The target is a DUF1653 domain-containing protein.

Target sequence: MQSLKKGIYRHYKGNLYHLMEIATHSETGEQLAIYRALYDDFGVWARPLAMFAETVTKDGKTFPRFALEKPLD

Starting antibody Fv, with VH and VL each numbered sequentially: VH: QVQLVQSGAEVKKPGSSVKVSCKASGYTFTYSAISWVRQAPGQGLEYLGIIYVQLDVANYNEKFKGRVTITADKSTSTAYMELSSLRSEDTAVYYCARTLWEPGIEPYIFDVWGQGTMVTVSS VL: DVVMTQSPLSLPVTLGQPASISCRSSQSLLNRRGNNMLYWFQQRPGQSPRRLIYKASNRDSGVPDRFSGSGSGTDFTLKISRVEAEDVGVYYCMQAIQLLYTFGQGTKLEIK

Folding the sequences together gives this model.
Amino acid sequence: MQSLKKGIYRHYKGNLYHLMEIATHSETGEQLAIYRALYDDFGVWARPLAMFAETVTKDGKTFPRFALEKPLD
Amino acid sequence: QVQLVQSGAEVKKPGSSVKVSCKASGYTFTYSAISWVRQAPGQGLEYLGIIYVQLDVANYNEKFKGRVTITADKSTSTAYMELSSLRSEDTAVYYCARTLWEPGIEPYIFDVWGQGTMVTVSS
Amino acid sequence: DVVMTQSPLSLPVTLGQPASISCRSSQSLLNRRGNNMLYWFQQRPGQSPRRLIYKASNRDSGVPDRFSGSGSGTDFTLKISRVEAEDVGVYYCMQAIQLLYTFGQGTKLEIK
Repeated sequence: MQSLKKGIYRHYKGNLYHLMEIATHSETGEQLAIYRALYDDFGVWARPLAMFAETVTKDGKTFPRFALEKPLD
Repeated sequence: QVQLVQSGAEVKKPGSSVKVSCKASGYTFTYSAISWVRQAPGQGLEYLGIIYVQLDVANYNEKFKGRVTITADKSTSTAYMELSSLRSEDTAVYYCARTLWEPGIEPYIFDVWGQGTMVTVSS
Repeated sequence: DVVMTQSPLSLPVTLGQPASISCRSSQSLLNRRGNNMLYWFQQRPGQSPRRLIYKASNRDSGVPDRFSGSGSGTDFTLKISRVEAEDVGVYYCMQAIQLLYTFGQGTKLEIK
């Protein structure tokens, strides 16, 4: 499994997100994806990095839930 | 004092391209996204796409993907929309509109619009 | 895509009387933070659209208090308590819950 790059990701439903940081949870040590929606209220969210990196099966095809569209520093 | 000022009207032949500009002033251009919306004569509003200026990433309405290109020039605070392979049904007024999303502030979606640019496509 | 449906499409109103415009969406516009991502725009003849109402019920700065928005989920209403001559134009609702923002068909308000 390659490390996730920060940058612009497209959710499989078509919406865009900016993965801004990969944080470490201070209490549990779990890695968290810190990302902003580029639609709706432009909210900032956190989820376990493994869940951000997971795949989806739809219509007999498997693809990432969030696909890197453009890497950013 | 916040303004989006668009380039002037264009008359084009079918099969050609048009590039409309949208110059921003009165705010920090990089904190915004610029959307493009068109309105054919007597018709409603149709969304074309958006550019997130700071991130330099665009998202397009699939209907126009392949014919529309949206860009921004940070040095001149100007967004551009280019539509290629023009057809008569592309005759419309083209608007730019901003979404402002500063850190720590609730986003302002389409709070300011440009004055519109009439593009006429005729033989 | 989220489909936005306005009614009526044509709204003749007597000057000084109330007007009401309905907007329905094909799916809920309520986001995870409890806000309805529904916007109202006014387009006066020959002018660009102007934002009137953001997030279903919040009036923009400089918009007269005779304009109000209400509704939640899939059903929304724009009301004008006393129509004035300057209110003539086309009114659009728009969803911003997901990318490809989409507009209603528009409601043309006229003084009869």

All structures here are models, and the effects on binding are computed estimates that no experiment has tested.

## Trial 1: VH W101R

Swapping VH W101 for arginine in CDR-H3 has a neutral predicted effect, so the starting design remains the incumbent. The tryptophan lies against target R36 and F42, and the arginine keeps both contacts while bringing its positive charge near R36. Its long side chain may supply enough packing to make that repulsion tolerable.

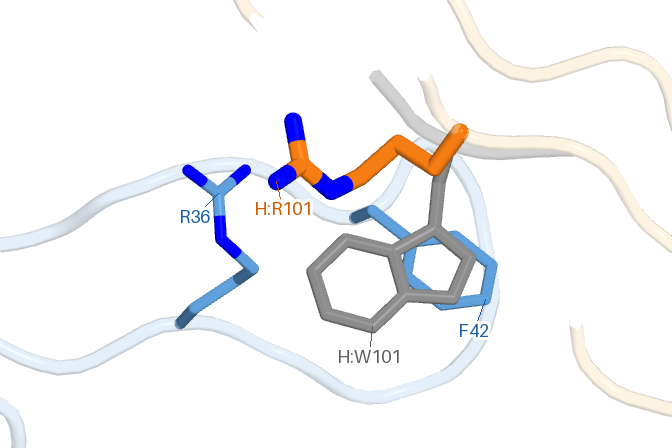
VH W101R beside target R36 and F42, with the old side chain in gray, the new one in orange and target residues in blue. In every panel, a dashed line is a polar contact in that particular model; the text follows the consensus of the predictions, so the two can differ.

## Trial 2: VL A96S

The predicted effect of VL A96S, in CDR-L3, is positive, and this variant becomes the incumbent. Alanine and serine make the same backbone-to-backbone hydrogen bond with target D40. A small hydroxyl may suit the surroundings of this acidic target loop, but no new contact appears to explain the gain.

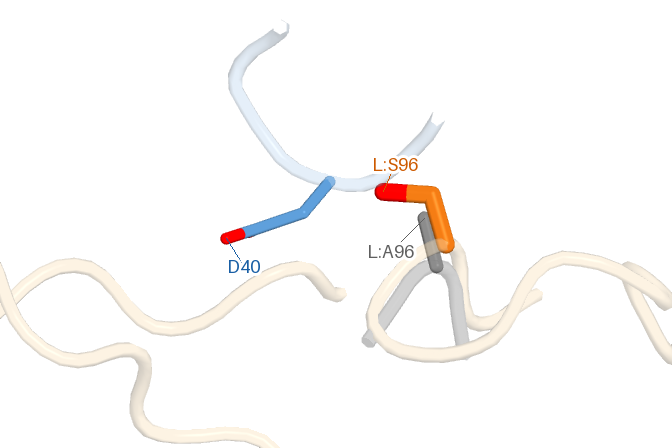
VL A96S shown with target D40.

## Trial 3: VH L55E

In CDR-H2, VH L55E leaves the prediction essentially unchanged, and the incumbent keeps its leucine. That side chain nestles against target I8, L38 and L72, while its backbone hydrogen-bonds to target K70. Glutamate retains all but the L38 contact. Elsewhere, VL N31 gains a hydrogen bond to target D41, and VL R33 gains one to the backbone of target V44. These may offset the cost of putting a charge on a hydrophobic patch.

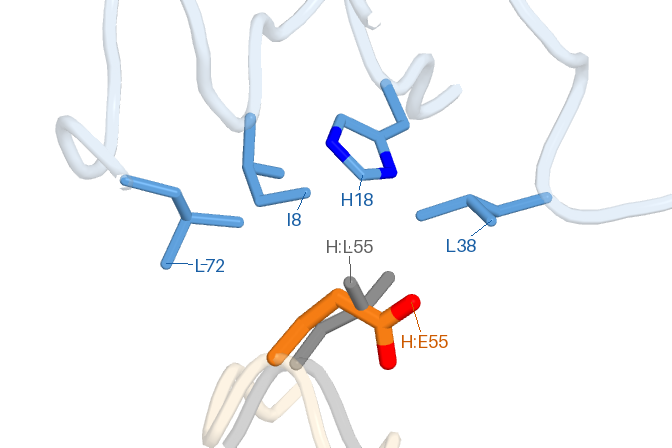
VH L55E among target I8, H18, L38 and L72.

## Trial 4: VL R32M

The CDR-L1 swap VL R32M is predicted to be neutral and is not carried forward. Arginine and methionine both rest against target W45. This suggests that the indole mainly needs a long, flexible side chain to lie along it, with little help from the positive charge.

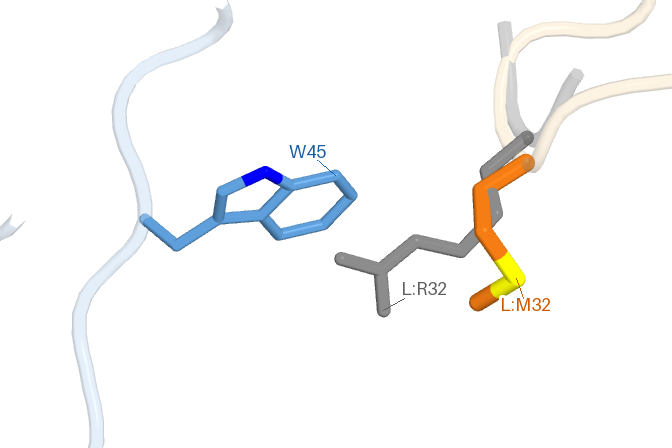
VL R32M next to target W45.

## Trial 5: VH Y52V

With VH Y52V in CDR-H2, the predicted effect is again neutral, and the incumbent stands. Tyrosine hydrogen-bonds to the backbone of target L38 and presses against target L38 and F42, whereas valine makes no persistent contact with the target. One would expect that loss to cost something, and the contacts do not explain why it passes without a penalty.

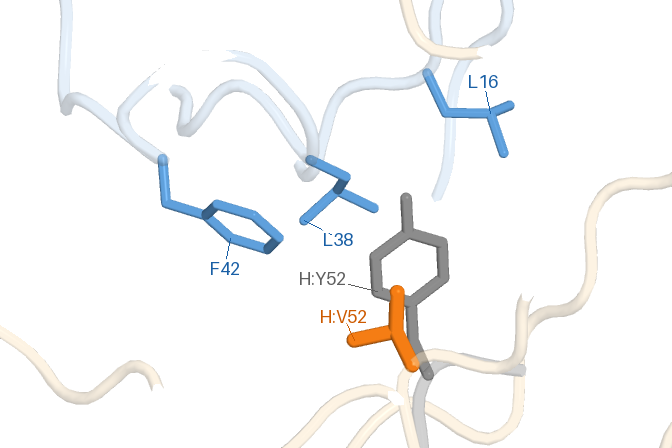
VH Y52V with target L16, L38 and F42.

## Trial 6: VL N31D

VL N31D, in CDR-L1, has a negative predicted effect and is dropped. The asparagine touches target D40 and hydrogen-bonds to it. Aspartate has nearly the same shape and still touches D40, but it lacks the amide donor and sets a negative charge beside target D40 and D41. Trading a hydrogen bond for repulsion is the likely cause, although VL L99 also loses its packing against target N15.

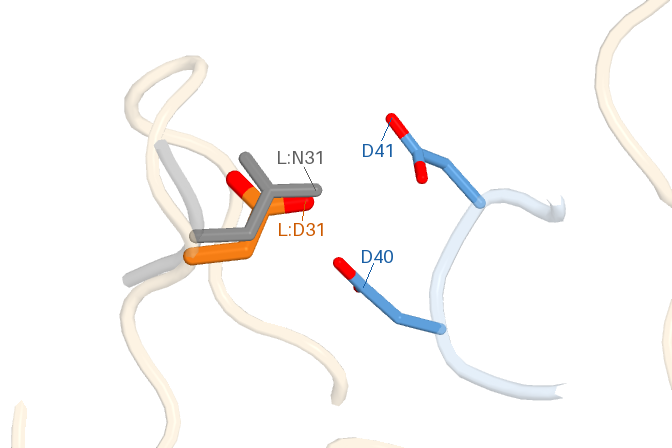
VL N31D beside target D40 and D41.

## Trial 7: VH Y52P

Back in CDR-H2, the predicted effect of VH Y52P is strongly negative, so tyrosine stays. The incumbent's ring meets target L38 and F42, but the proline variant cannot be placed reliably on the target, leaving no contacts to compare. Since valine gives up the tyrosine's contacts harmlessly, the trouble may lie in proline's constrained backbone and missing amide hydrogen, which could distort the loop.

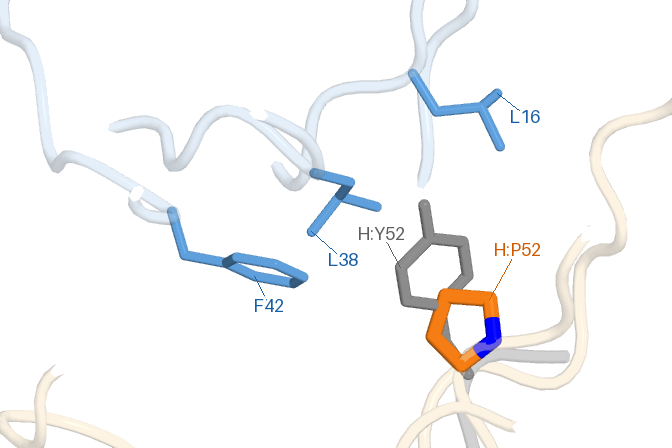
VH Y52P shown with target L16, L38 and F42.

## Trial 8: VH Y52N and VH P107N

Pairing VH Y52N in CDR-H2 with VH P107N in CDR-H3 gives a large negative predicted effect, and neither swap is kept. In the incumbent, both the tyrosine and the proline lean on target F42. The double variant yields no trustworthy binding arrangement. Two polar amides may cover that phenyl ring poorly, or they may unsettle the antibody's own loops, but the blame cannot be divided between them.

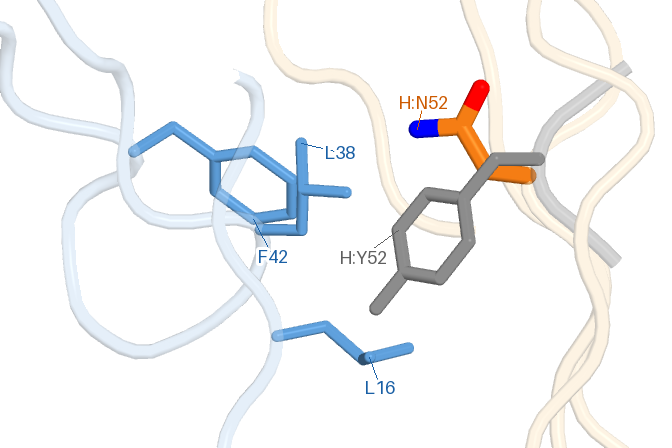
VH Y52N with target L16, L38 and F42.

## Trial 9: VH D56I and VH A58Y

The CDR-H2 swaps VH D56I and VH A58Y together come out negative in the prediction, leaving the incumbent in place. Aspartate holds target K70 through both a backbone hydrogen bond and a salt bridge, and isoleucine preserves only the former. VH position 58 merely grazes target E69, whether it is alanine or tyrosine. The missing charge pair is the plainest explanation, though a cost from the bulky tyrosine cannot be excluded.

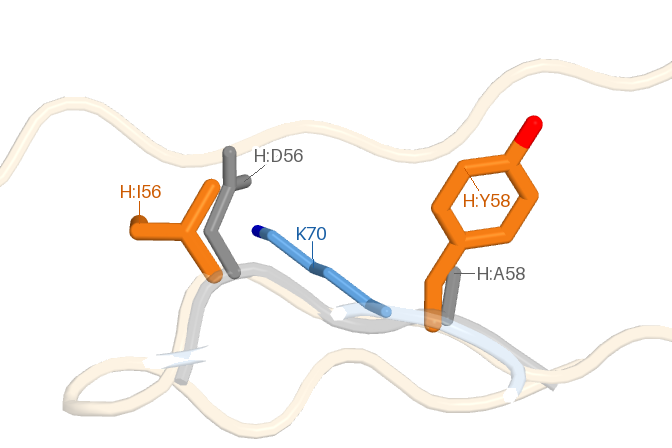
VH D56I and VH A58Y shown with target K70.

## Trial 10: VH Y52N and VL N31S

When VH Y52N in CDR-H2 is combined with VL N31S in CDR-L1, the predicted effect is strongly negative and the pair is discarded. The original residues hydrogen-bond to the same target loop, tyrosine at the L38 backbone and asparagine at D40. The variant's placement is too uncertain to show what replaces those bonds. VH Y52N also appears in trial 8, which makes it a suspect, but neither trial isolates it.

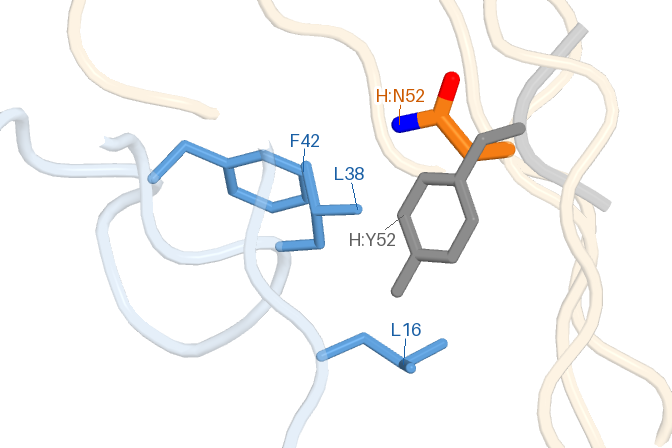
VH Y52N alongside target L16, L38 and F42.

## Trial 11: VH N59P and VL M37L

A large negative predicted effect follows from VH N59P in CDR-H2 plus VL M37L in CDR-L1, and the incumbent holds. Proline still touches target L16 but gives up the asparagine's hydrogen bond to target R10. Leucine contacts target D40, as methionine does.

The disturbance also spreads. VH L55 loses contact with target L72, VL S96 loses its backbone bond to target D40, and VL L99 no longer packs against target N15. VL R32 also comes near the like-charged target R47. This looks like a shift in how the Fv sits, plausibly from the proline, though the two swaps are not separated.

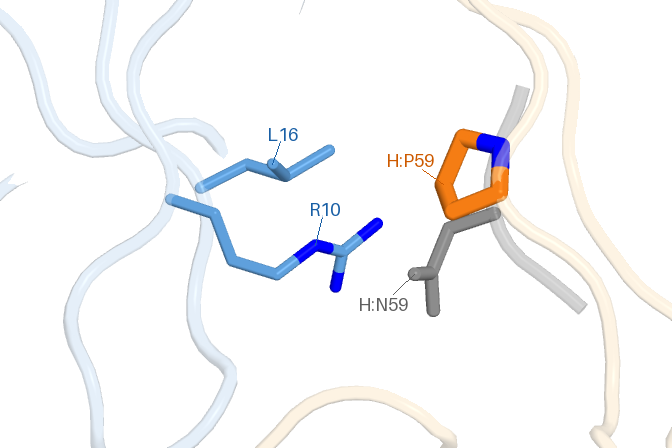
VH N59P beside target R10 and L16.

## Trial 12: VH Y108Q

For VH Y108Q in CDR-H3, the predicted effect is positive, and the swap joins VL A96S in a new incumbent. Neither tyrosine nor glutamine makes a lasting contact with the target, so the contacts offer no explanation. An indirect effect on loop shape is conceivable, since the adjacent VH P107 lies against target F42.

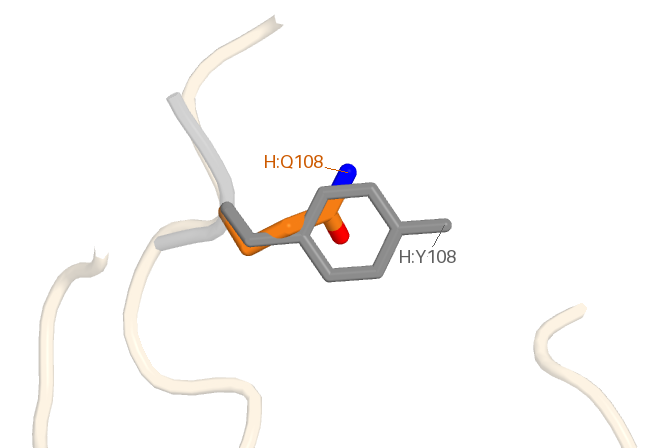
VH Y108Q, with no target residue near enough to be drawn.

## Trial 13: VH W101Y and VH G104S

Two CDR-H3 swaps, VH W101Y and VH G104S, jointly have a positive predicted effect, and both enter the incumbent. Tyrosine takes over the tryptophan's contacts with target R36 and F42, while serine, like glycine, has no consistent target partner. Over in CDR-H2, VH V57 gains packing against target K70. The smaller ring may fit more comfortably, or serine may restrain a flexible loop, but the credit belongs to the pair.

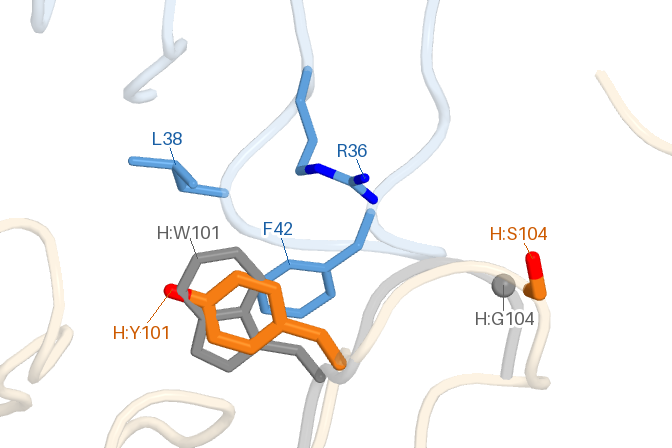
VH W101Y and VH G104S with target R36, L38 and F42.

## Trial 14: VH Y52R

The prediction for VH Y52R in CDR-H2 is strongly negative, and tyrosine is retained. Arginine still touches target L38 and bonds to its backbone, but it loses target F42. Its neighbors suffer too: the VH D56 salt bridge and VH V57 packing with target K70 disappear, as does the VH N59 hydrogen bond to target R10. VL R32 also approaches the positive target R47. Given that valine is tolerated here, this wider disruption by a long, charged side chain is a likelier cause than the lost F42 contact alone.

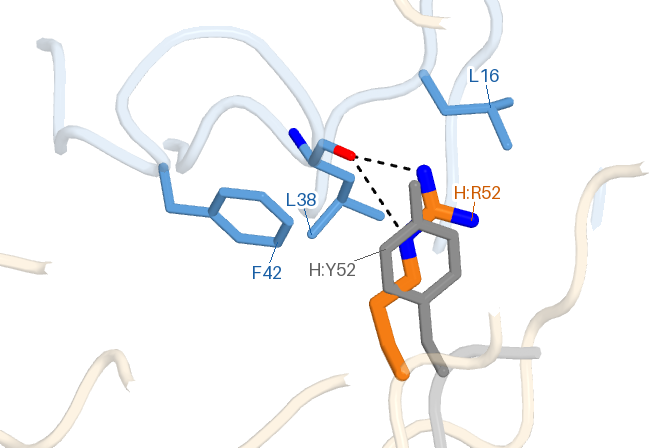
VH Y52R shown with target L16, L38 and F42.

## Trial 15: VH L55F and VL L100P

Combining VH L55F in CDR-H2 with VL L100P in CDR-L3 has a negative predicted effect, so both leucines stay. Phenylalanine reproduces the incumbent's contacts with target I8, H18, L38, L72 and K70, and neither residue at VL position 100 engages the target steadily.

The differences lie elsewhere. VH Y52 picks up target L16, but VH D56 loses its backbone bond to target K70, VH Y101 parts from target R36, and VL L99 stops packing against target N15. Proline might reshape CDR-L3, or the larger ring might nudge CDR-H2, and this trial cannot distinguish the two.

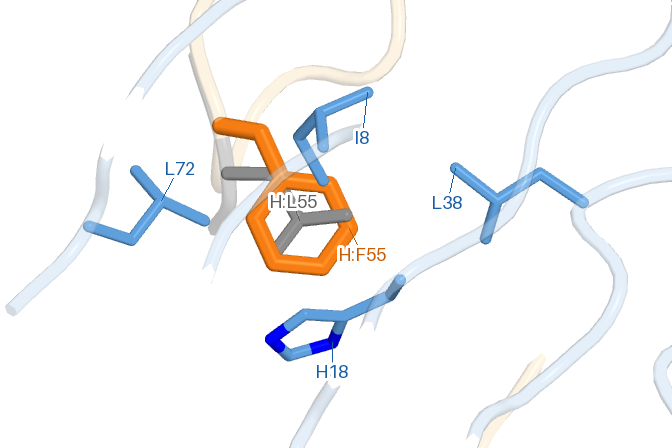
VH L55F among target I8, H18, L38 and L72.

## Trial 16: VH N59Y

VH N59Y, in CDR-H2, is set aside with a strongly negative predicted effect. Tyrosine keeps the asparagine's hydrogen bond to target R10 and its contact with target L16, then adds packing against R10 and a hydrogen bond to the backbone of target G14. The only loss is VL L99's packing against target N15, so the contacts hardly account for the size of the penalty. Taken with trial 11, the result may mean that this site accommodates neither extra bulk nor a constrained backbone.

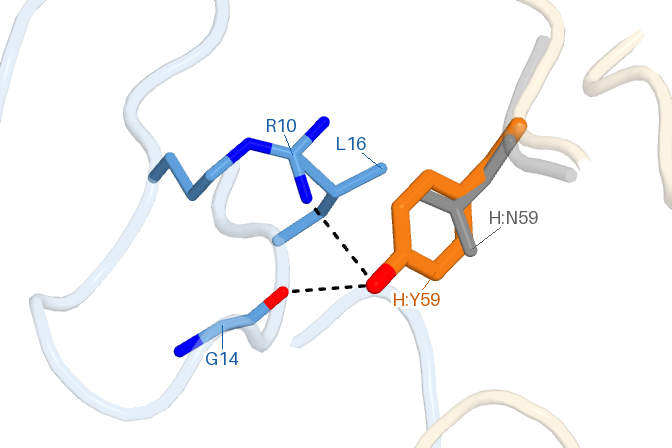
VH N59Y beside target R10, G14 and L16.

## Trial 17: VL Q98T

The predicted effect of VL Q98T in CDR-L3 is neutral, and the incumbent is unchanged. Glutamine hydrogen-bonds to target N15, whereas the shorter threonine only brushes target Y39. The backbone bond from VL L99 to target N15 goes as well. These bonds may be worth little on balance, perhaps because water can replace them.

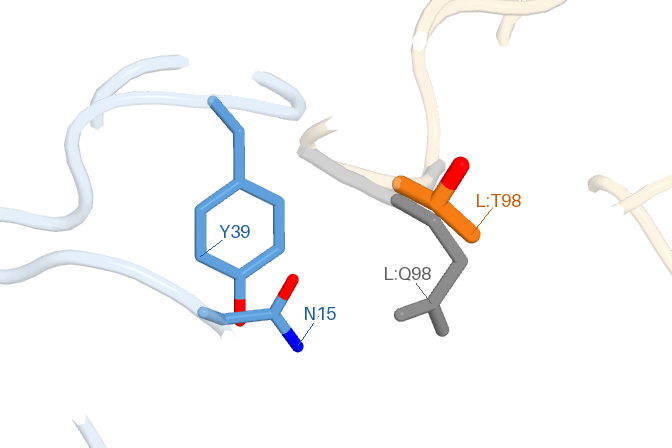
VL Q98T with target N15 and Y39.

## The resulting design

The overall best is the incumbent from trial 13, carrying VH W101Y, VH G104S, VH Y108Q and VL A96S. Relative to the start, their combined predicted effect is strongly positive, and the interface is modeled with confidence.

Final sequence: VH: QVQLVQSGAEVKKPGSSVKVSCKASGYTFTYSAISWVRQAPGQGLEYLGIIYVQLDVANYNEKFKGRVTITADKSTSTAYMELSSLRSEDTAVYYCARTLYEPSIEPQIFDVWGQGTMVTVSS VL: DVVMTQSPLSLPVTLGQPASISCRSSQSLLNRRGNNMLYWFQQRPGQSPRRLIYKASNRDSGVPDRFSGSGSGTDFTLKISRVEAEDVGVYYCMQSIQLLYTFGQGTKLEIK

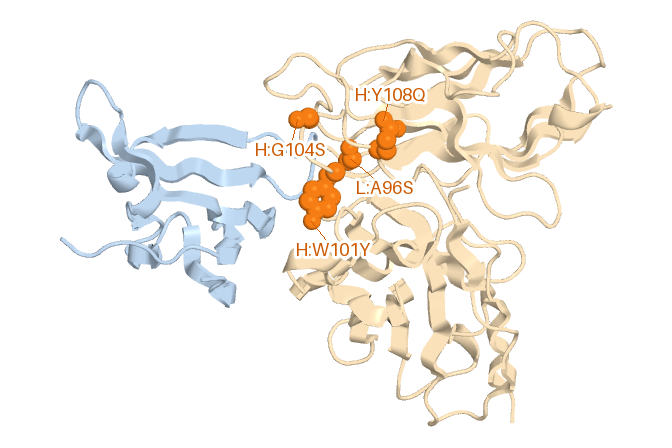
The whole final complex, with the target in pale blue, the binder in pale orange and the side chains that differ from the start as orange spheres.

## What this target wants

The predictions favor a binder that meets both the hydrophobic and the acidic parts of the target loop from L38 to F42. Target F42 is surrounded by VH Y52, T99, Y101, P107 and I109, which offer aromatic and aliphatic surfaces. Target D40 and D41 are met by a neutral hydrogen-bond donor at VL N31, a positive charge at VL R33 and the backbone of VL S96. On the target's strands, the models favor an acid at VH position 56 for target K70 and a compact amide at VH position 59 for target R10. VL L99's packing against target N15 also seems worth preserving, since its loss accompanies several negative results, though it may only be a symptom.

The predicted gains come from serine at VL position 96, glutamine at VH position 108, and VH Y101 paired with S104, none of which makes a new target contact itself. VH L55E, VH Y52V, VH W101R, VL R32M and VL Q98T are tolerated without benefit. The predictions argue against an acid at VL position 31, proline or arginine at VH position 52, and tyrosine at VH position 59, despite its extra contacts. On the weaker evidence of paired swaps, they also discourage asparagine at VH position 52 and proline at VH position 59 or VL position 100.